Edits to a nanobody against a flavin-dependent oxidoreductase

The target is an LLM class flavin-dependent oxidoreductase from Actinomycetes, possibly one domain of it. Enzymes of this class use a flavin cofactor to carry out redox chemistry.

Target sequence: MPPVQVGLGVLRPRMAELAGELADVAITWLTPAAYLRDTVVPALRAGADKAGRAVPRVVVIVPVALTGTGREATELALASNAGHMQLPHYADMLGRSGIDVDMKADPEASGKALVGGDAFLFGDADELRGKFEAFTAAGVDEIVLNVTGVAMTEGPAAALRELETLLRLVDAA

The binder is a nanobody, a single antibody domain that reaches its target mainly through three loops, CDR1, CDR2 and CDR3. Residues in both chains are numbered sequentially along the sequences shown.

Starting binder sequence: DVQLVESGGGLVQPGGSLRLSCAASESIDKFLLMAWYRQGPGEQRELVAVISRKGYANYADSVKGRFTISRDNAKNMVYLLMSNLRPEDTAVYYCNRLYYGPWGQGTQVTVSS

A model of the two together, with the target as the first chain:
Amino acid sequence: MPPVQVGLGVLRPRMAELAGELADVAITWLTPAAYLRDTVVPALRAGADKAGRAVPRVVVIVPVALTGTGREATELALASNAGHMQLPHYADMLGRSGIDVDMKADPEASGKALVGGDAFLFGDADELRGKFEAFTAAGVDEIVLNVTGVAMTEGPAAALRELETLLRLVDAA
Amino acid sequence: DVQLVESGGGLVQPGGSLRLSCAASESIDKFLLMAWYRQGPGEQRELVAVISRKGYANYADSVKGRFTISRDNAKNMVYLLMSNLRPEDTAVYYCNRLYYGPWGQGTQVTVSS
């Protein structure tokens, strides 16, 4: 019998507690490290304790881009995540993280808030290394890098090169 | 202030084609992303297509395979070639930077038999 693990997508505290009760893996998307530390991991732990289980493995999928000539952080964040910022449960999670978005009223301010709150990771190599370390310090077991912003703006070949560069940063740490 | 002027709309029969144009008041080379949006009667404005400065395009599922966005940075123009038009494509079409105002007047596309 191959081992089968149950993963749940987690955004808000009620689902995080449920994942702690029932799941082997909690998977998050667009969640800042501080939100994971202060809200998601404690809720996972509470659910796991309630059920007499181990805390689920925590996997975060994070949108990211390196700084570079001709790159604007806000435009990359919007290219990558404008759709998510329009969804109520993402807007609520971001608000709980101190990231206030209103894509109807002000898309530029929303994209800036996403970058400024480290829900979309942007920086040079040293800055990104520090931001990745914040996830591990928050209790994250696995970081999955998402380079959709680069793919949409510079194409798939550039996105692959971006991923190769980012993976070298992780290896060097 | 960038001004964007949309044109090329009109009345067409189902299955027809139109080419929309967007003329910018200043160079579009500096804009990473340019987009076409549409707003149907009583609906919210929705993104239809996006094109990067390097020419990489992305489309809403509803128009994939039927619409083609392009940009001519030398002429400060953005285009939307619409093929195999359907009644549900009826809308005012707007050109802009991705999720940035202000909006122009748009150009009306009406698909009716």

The site combines helical surface with the loops beside it. Target L78, A79 and A82 offer a small hydrophobic patch, while target E72, E75, E108 and E154 bring negative charge. Around them lie the loop at T69 and G70, the stretch from A151 to P156, and the segment from M103 to P107. In the starting model, binder L32 and L33 in CDR1 pack on the helices, CDR2 lies along the 151–156 stretch and near G70, and CDR3 brings R97, Y99 and Y100. The structures and the effects on binding described here are all computed, plausible estimates from modelling that no experiment has tested.

1. The first candidate carries S52Y and R53M, both in CDR2. Computed binding goes down, so the parent sequence stays as it is. In the parent, the S52 side chain hydrogen-bonds to the backbone of target T153 and packs against that residue, while the R53 side chain hydrogen-bonds to the backbone of target G70. The model does not settle on a placement for the edited binder, so its new contacts cannot be read. Methionine has neither arginine's charge nor its hydrogen-bonding groups, which may contribute, but the two edits are not separated.

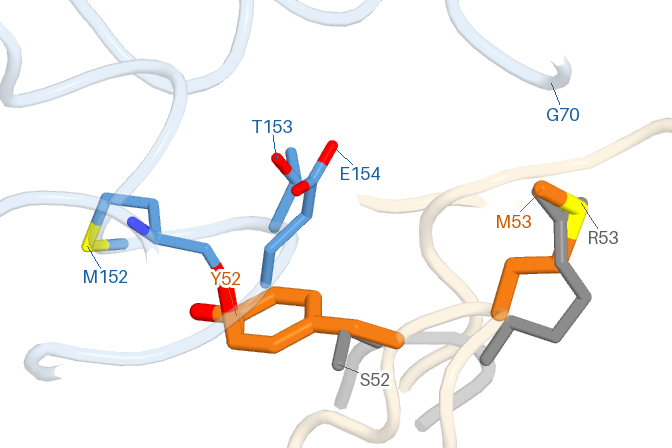
S52Y and R53M near target G70, M152, T153 and E154, with the old side chains in gray, the new ones in orange and the target's residues in blue. Throughout, dashed lines are the polar contacts of just the one model drawn; only those that persist from model to model count as bonds in the text.

2. The next candidate makes Y56N and N58V, again in CDR2. It comes out behind in the prediction, and the parent sequence is kept. Y56 packs on target G155 and P156 in the parent, and N58 packs on target M152. Neither replacement can be assigned dependable contacts, because the modelled placement is uncertain. Asparagine lacks the aromatic ring that tyrosine lays against the target, a likely part of the loss, though N58V could share in it.

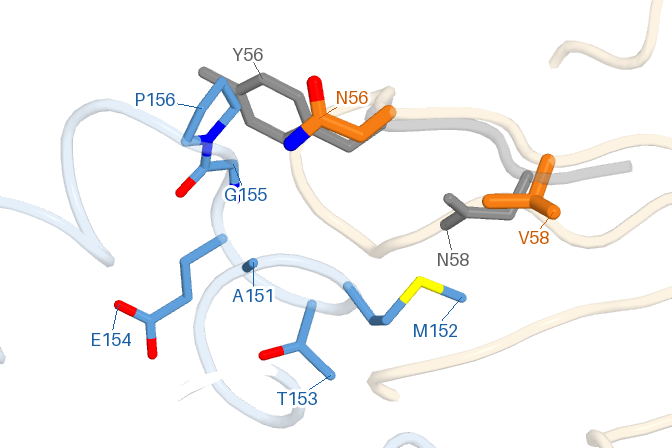
Y56N and N58V beside target residues A151 to P156.

3. This candidate combines L32Y in CDR1 with R53K and Y56F in CDR2. Computed binding goes up by a large margin, and all three edits pass into the parent sequence. L32 packs only on target E75 beforehand; Y32 hydrogen-bonds to target E72 and packs on E72, T74, E75 and E108. R53 gives up its hydrogen bond to the backbone of G70, and K53 forms a salt bridge with E72 while its own backbone hydrogen-bonds to E75. F56 now packs on T153, E154 and G155. The whole binder shifts, and R97 loses its salt bridge with E75. The added polar and charged contacts with E72 plausibly help, but no single edit can claim the gain.

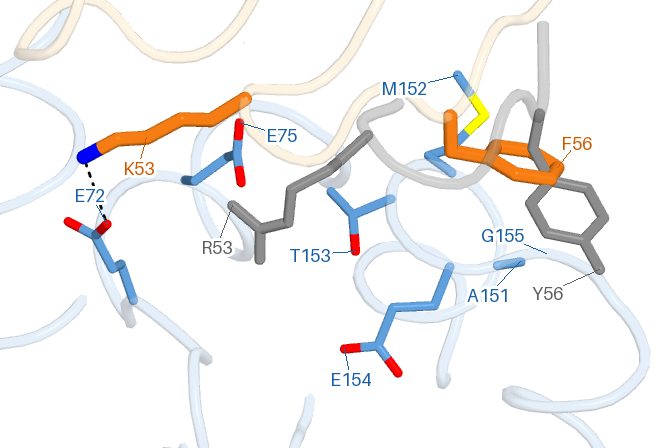
Y56F and R53K near target E72, E75 and residues A151 to G155.

4. Here Y32F in CDR1 joins K53R and K54R in CDR2. The set is predicted to be strongly deleterious, and none of it is carried forward. In the parent, Y32 holds its hydrogen bond to target E72 amid broad packing, K53 pairs with E72, and K54 packs on G70 and forms a salt bridge with E154. The candidate's own placement is too uncertain to show what replaces these. Phenylalanine keeps the ring but lacks the hydroxyl that could hydrogen-bond to E72, which may matter. Both lysine edits preserve positive charge, so the contacts do not fully explain so large a drop.

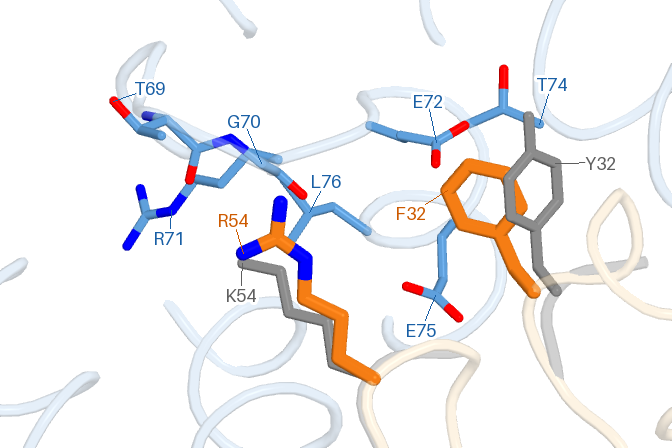
Y32F and K54R laid onto the earlier design's pose, with target T69, G70, R71, E72, T74, E75 and L76.

5. The edits now are S52A and K54R, both in CDR2. This candidate comes out ahead in the prediction, and both edits join the parent sequence. A52 still packs on target T153 but no longer has the side-chain hydrogen bond to its backbone that S52 made. At position 54, lysine's salt bridge with target E154 disappears, while R54 hydrogen-bonds to the backbone of T69 and G70 and still packs on G70. Arginine has more hydrogen-bonding groups than lysine, which may favor this exchange, although the separate effect of S52A is unknown.

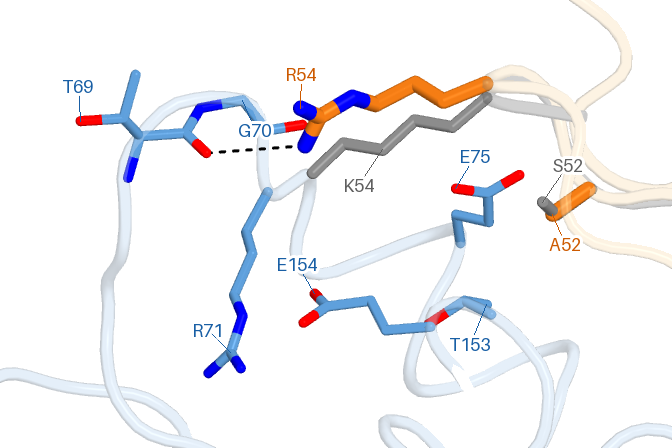
K54R and S52A near target T69, G70, R71, E75, T153 and E154.

6. Three CDR2 edits come together next: K53S, F56V and N58G. Computed binding falls sharply, and the parent sequence is unchanged. Before the edits, K53 forms a salt bridge with target E72, F56 packs on M152, T153, E154 and G155, and the N58 side chain hydrogen-bonds to the backbone of M152 while packing on it. No trustworthy contacts are available for the replacements. All three side chains become smaller, and a loss of contact surface is a reasonable inference, without showing which edit costs most.

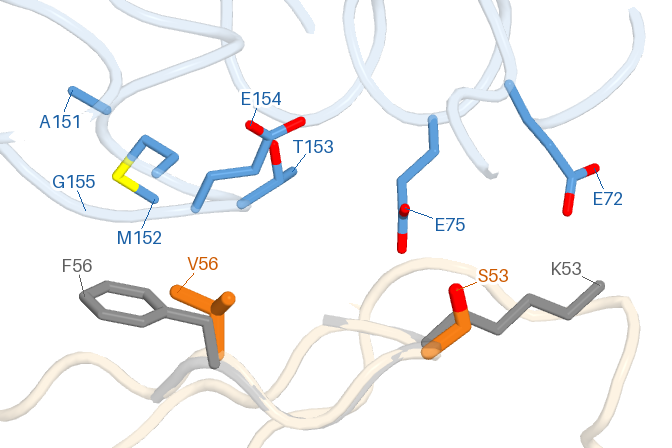
F56V and K53S laid onto the earlier design's pose, with target E72, E75 and residues A151 to G155.

7. This candidate brings K30S in CDR1, A57P in CDR2 and R97K in CDR3. The combination is predicted to be beneficial, and all three edits enter the parent sequence. Residue 30 sits at the edge of the interface, with only marginal contact to target E108 before and after, and residue 57 has no stable target contact in either form. R97 packs on target P107 and forms a salt bridge with E108; K97 keeps both and also packs on E108. Retaining positive charge beside E108 fits the result, but the contact changes are small and do not establish where the gain arises.

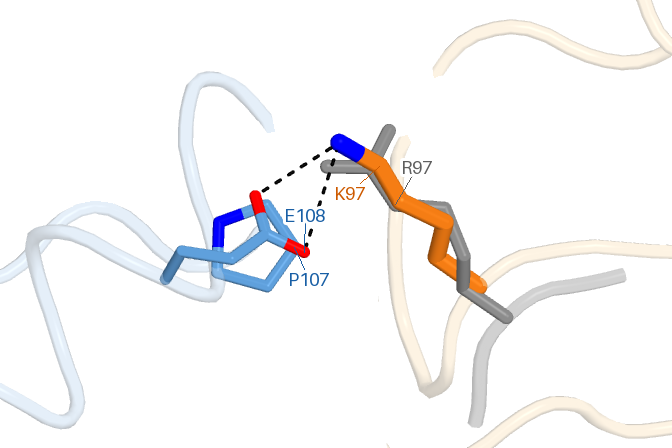
R97K beside target P107 and E108.

8. Y32N and L33E in CDR1 are tried with R54I in CDR2. The candidate falls far behind in the prediction, and the parent sequence remains. Y32 has its hydrogen bond to target E72 and packs on E72, T74, E75, L78 and E108; L33 packs on L78 and A79; R54 hydrogen-bonds to the backbone of G70. The modelled placement of the edited binder is not reliable enough to list new contacts. Glutamate puts a negative charge where leucine met hydrophobic L78 and A79, a plausible penalty, though the other two edits also alter important contacts.

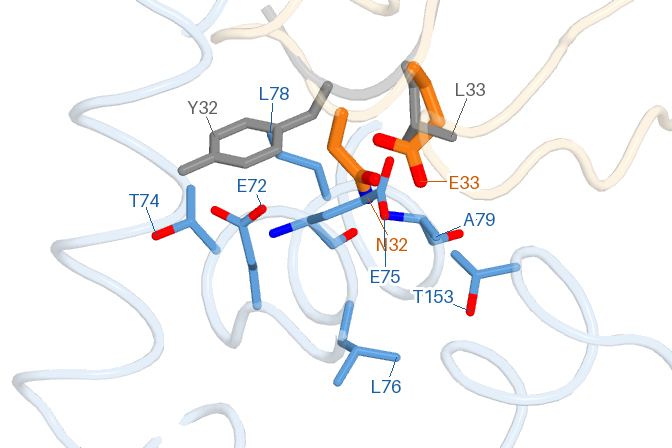
Y32N and L33E laid onto the earlier design's pose, with target E72, T74, E75, L76, L78, A79 and T153.

9. One edit falls in each loop: F31M in CDR1, F56G in CDR2 and Y100F in CDR3. Computed binding goes down greatly, so nothing is carried forward. F31 makes only slight contact with target E108, F56 packs on T153, E154 and G155, and Y100 packs on A105 and P107. What the new residues touch remains unresolved. Glycine has no side chain with which to replace the packing of F56, which probably hurts, but the candidate does not isolate that effect from the other two.

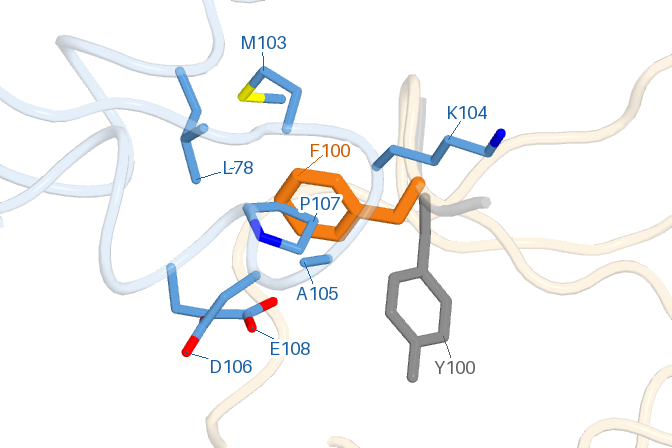
Y100F laid onto the earlier design's pose, with target L78 and residues M103 to E108.

10. The candidate with F31K in CDR1 and F56I and N58V in CDR2 is predicted to be strongly deleterious. The parent sequence therefore stands. F31 lies only lightly against target E108, F56 packs on T153, E154 and G155, and N58 both hydrogen-bonds through its side chain to the backbone of M152 and packs there. The model offers no firm view of the altered contacts. Valine's side chain cannot make the hydrogen bond that asparagine does, one probable cost among three simultaneous changes.

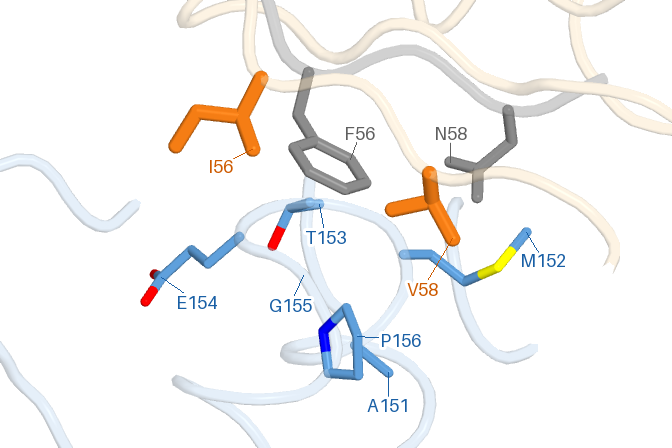
F56I and N58V beside target residues A151 to P156.

11. Y32L in CDR1 is combined with R54K and F56Y in CDR2. It ends far behind the parent sequence in the prediction and is set aside. This time the contacts can be compared. L32 packs on target T74 and E75 only, without tyrosine's hydrogen bond to E72. K54 hydrogen-bonds to the backbone of T69 instead of G70 and still packs on G70, while Y56 packs on the same three residues as F56. Elsewhere, K97 loses its salt bridge with E108 and its packing on P107. Leucine cannot hydrogen-bond through its side chain, which may explain part of the drop.

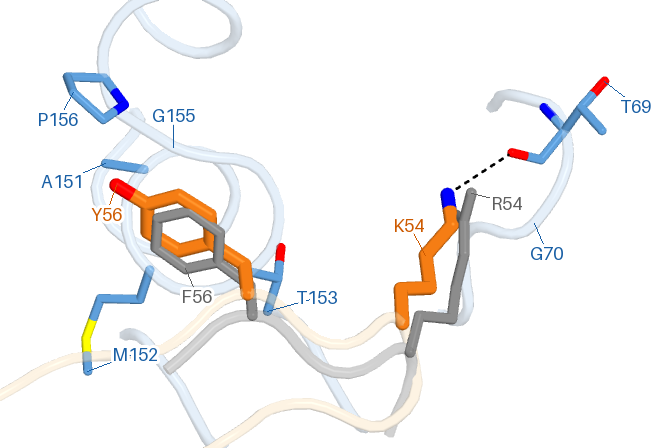
F56Y and R54K near target T69, G70, A151, M152, T153, G155 and P156.

12. Both edits lie in CDR1 here: S30R and Y32K. Computed binding drops steeply, and the parent sequence is retained. S30 contributes only peripheral contact with target E108, whereas Y32 hydrogen-bonds to E72 and packs across E72, T74, E75, L78 and E108. The replacements have no dependable modelled contacts. Added positive charge near several glutamates might seem favorable, but lysine lacks tyrosine's aromatic ring, and losing that packing may outweigh it.

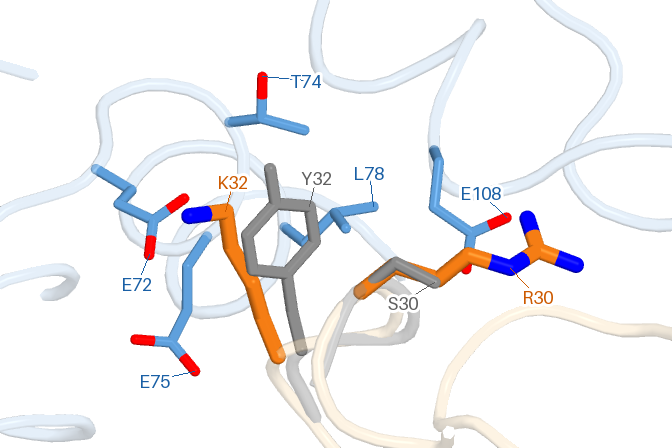
Y32K and S30R laid onto the earlier design's pose, with target E72, T74, E75, L78 and E108.

13. Y32L and L33F in CDR1 are joined by L98F in CDR3. The prediction places this candidate far behind, leaving the parent sequence unchanged. Y32 supplies the polar contact to target E72 and wide packing, L33 packs on L78 and A79, and L98 packs on A82. With the edited binder's placement unsettled, the fate of these contacts is unclear. Phenylalanine is bulkier than leucine and may fit poorly at positions 33 and 98, but Y32L is an equally open explanation.

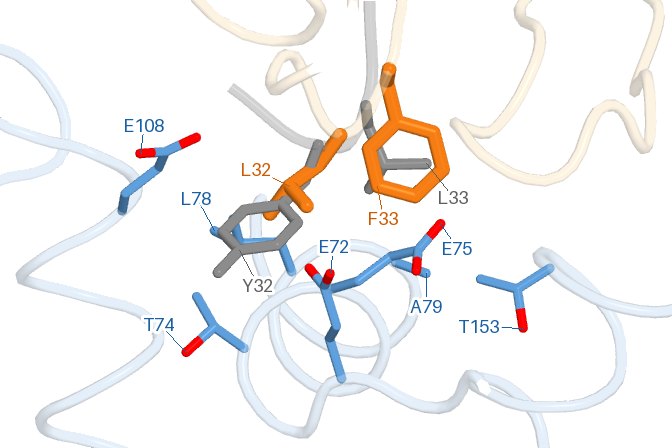
Y32L and L33F near target E72, T74, E75, L78, A79, E108 and T153.

14. This candidate makes Y32V in CDR1 and R54F in CDR2. Computed binding is much lower, and neither edit is kept. The binder adopts a different pose: V32 packs on target E75 and T153, without tyrosine's hydrogen bond to E72. R54's contacts with G70 are gone, and F54 instead packs on M152, T153, E154 and G155, with a backbone-to-backbone hydrogen bond to M152. Both edits remove polar side-chain groups, and the new packing apparently does not compensate.

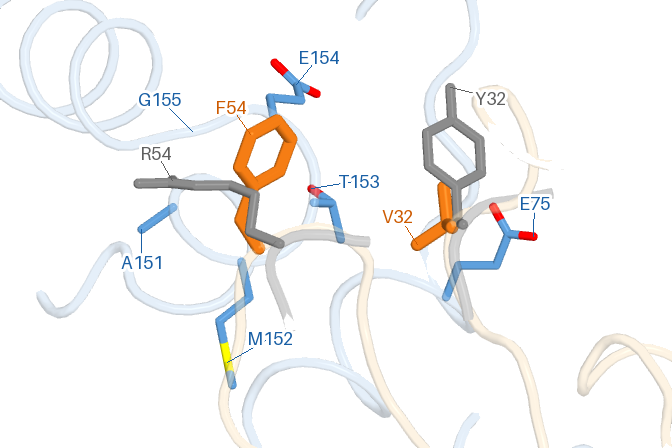
R54F and Y32V, with the old binder laid onto the new pose, near target E75 and residues A151 to G155.

15. L33F in CDR1 accompanies Y99F in CDR3. The pair is predicted to be strongly deleterious, and the parent sequence is kept. L33 packs on target L78 and A79, while F33 packs on E75, A79 and T153. Y99 packs on A82, G83, Q86 and M103; F99 keeps A82 and M103 but exchanges the others for P107. Farther away, K97 loses its salt bridge with E108, G101 loses its backbone hydrogen bond with K104, and R54 gains a salt bridge with E75 but sits near the like-charged R71. The larger ring at position 33 may disturb the fit, though Y99F is not tested apart from it.

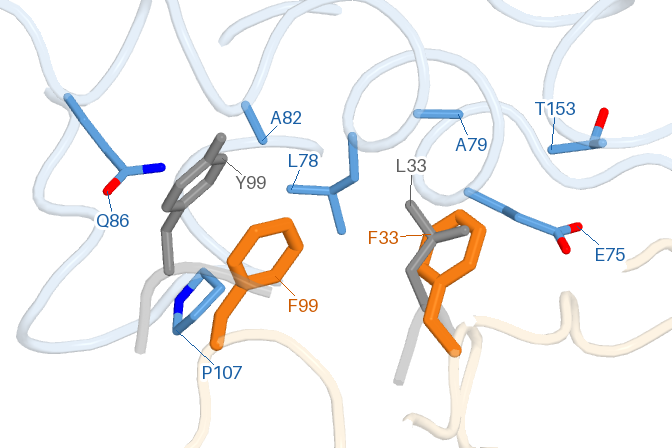
Y99F and L33F near target E75, L78, A79, A82, Q86, P107 and T153.

The overall best is the candidate with K30S, A57P and R97K, which also carries the edits accepted before it. Its computed binding is far better than that of the starting design.

Final binder sequence: DVQLVESGGGLVQPGGSLRLSCAASESIDSFYLMAWYRQGPGEQRELVAVIAKRGFPNYADSVKGRFTISRDNAKNMVYLLMSNLRPEDTAVYYCNKLYYGPWGQGTQVTVSS

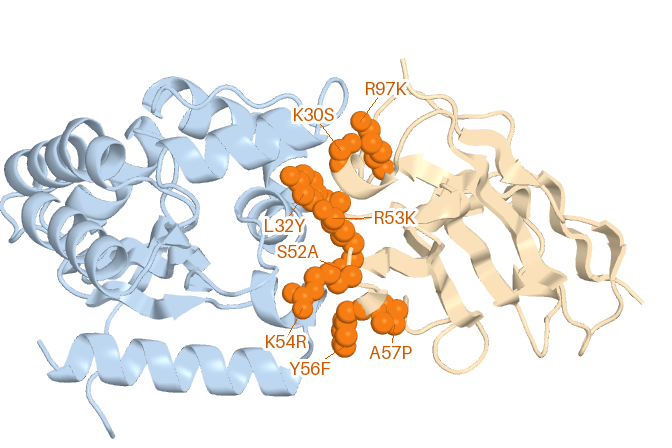
The whole final complex, with the target in pale blue, the binder in pale orange and the side chains that differ from the start as orange spheres.

What this target appears to want is a binder that pairs positive charge and hydrogen bonds with its acidic and loop surfaces while fitting closely against its small hydrophobic patch. The predictions favor tyrosine at position 32, where it joins a hydrogen bond to target E72 with broad packing; phenylalanine, asparagine, leucine, lysine and valine all appear in losing combinations. Leucine at 33 suits L78 and A79, and both glutamate and phenylalanine fare poorly there in company with other edits. Leucine at 98, against A82, is also worth keeping, though its one replacement is not isolated.

In CDR2, lysine at 53 is favored for its salt bridge with E72, and arginine at 54 for its hydrogen bond to the backbone of G70. Alanine at 52 is accepted alongside that arginine. An aromatic residue at 56 packs well on T153 to G155: phenylalanine is in the best design, tyrosine keeps the same contacts, and asparagine, valine, glycine and isoleucine occur only in losing sets. Asparagine at 58 reaches the backbone of M152, and valine and glycine are poor prospects in its place.

In CDR3, a positive residue at 97 suits E108, with lysine present in the best design. Tyrosines at 99 and 100 are the safer choices, since phenylalanine at either appears only in a losing combination. Positions 30 and 57 contribute little visible contact, so the predictions give less guidance there. The changes to avoid first are loss of the aromatic, hydrogen-bonding side chain at 32, loss of positive charge at 53 or 54, and added charge or bulk at 33. Because nearly every lesson comes from edits made together, each is best treated as a predicted preference to be tested singly.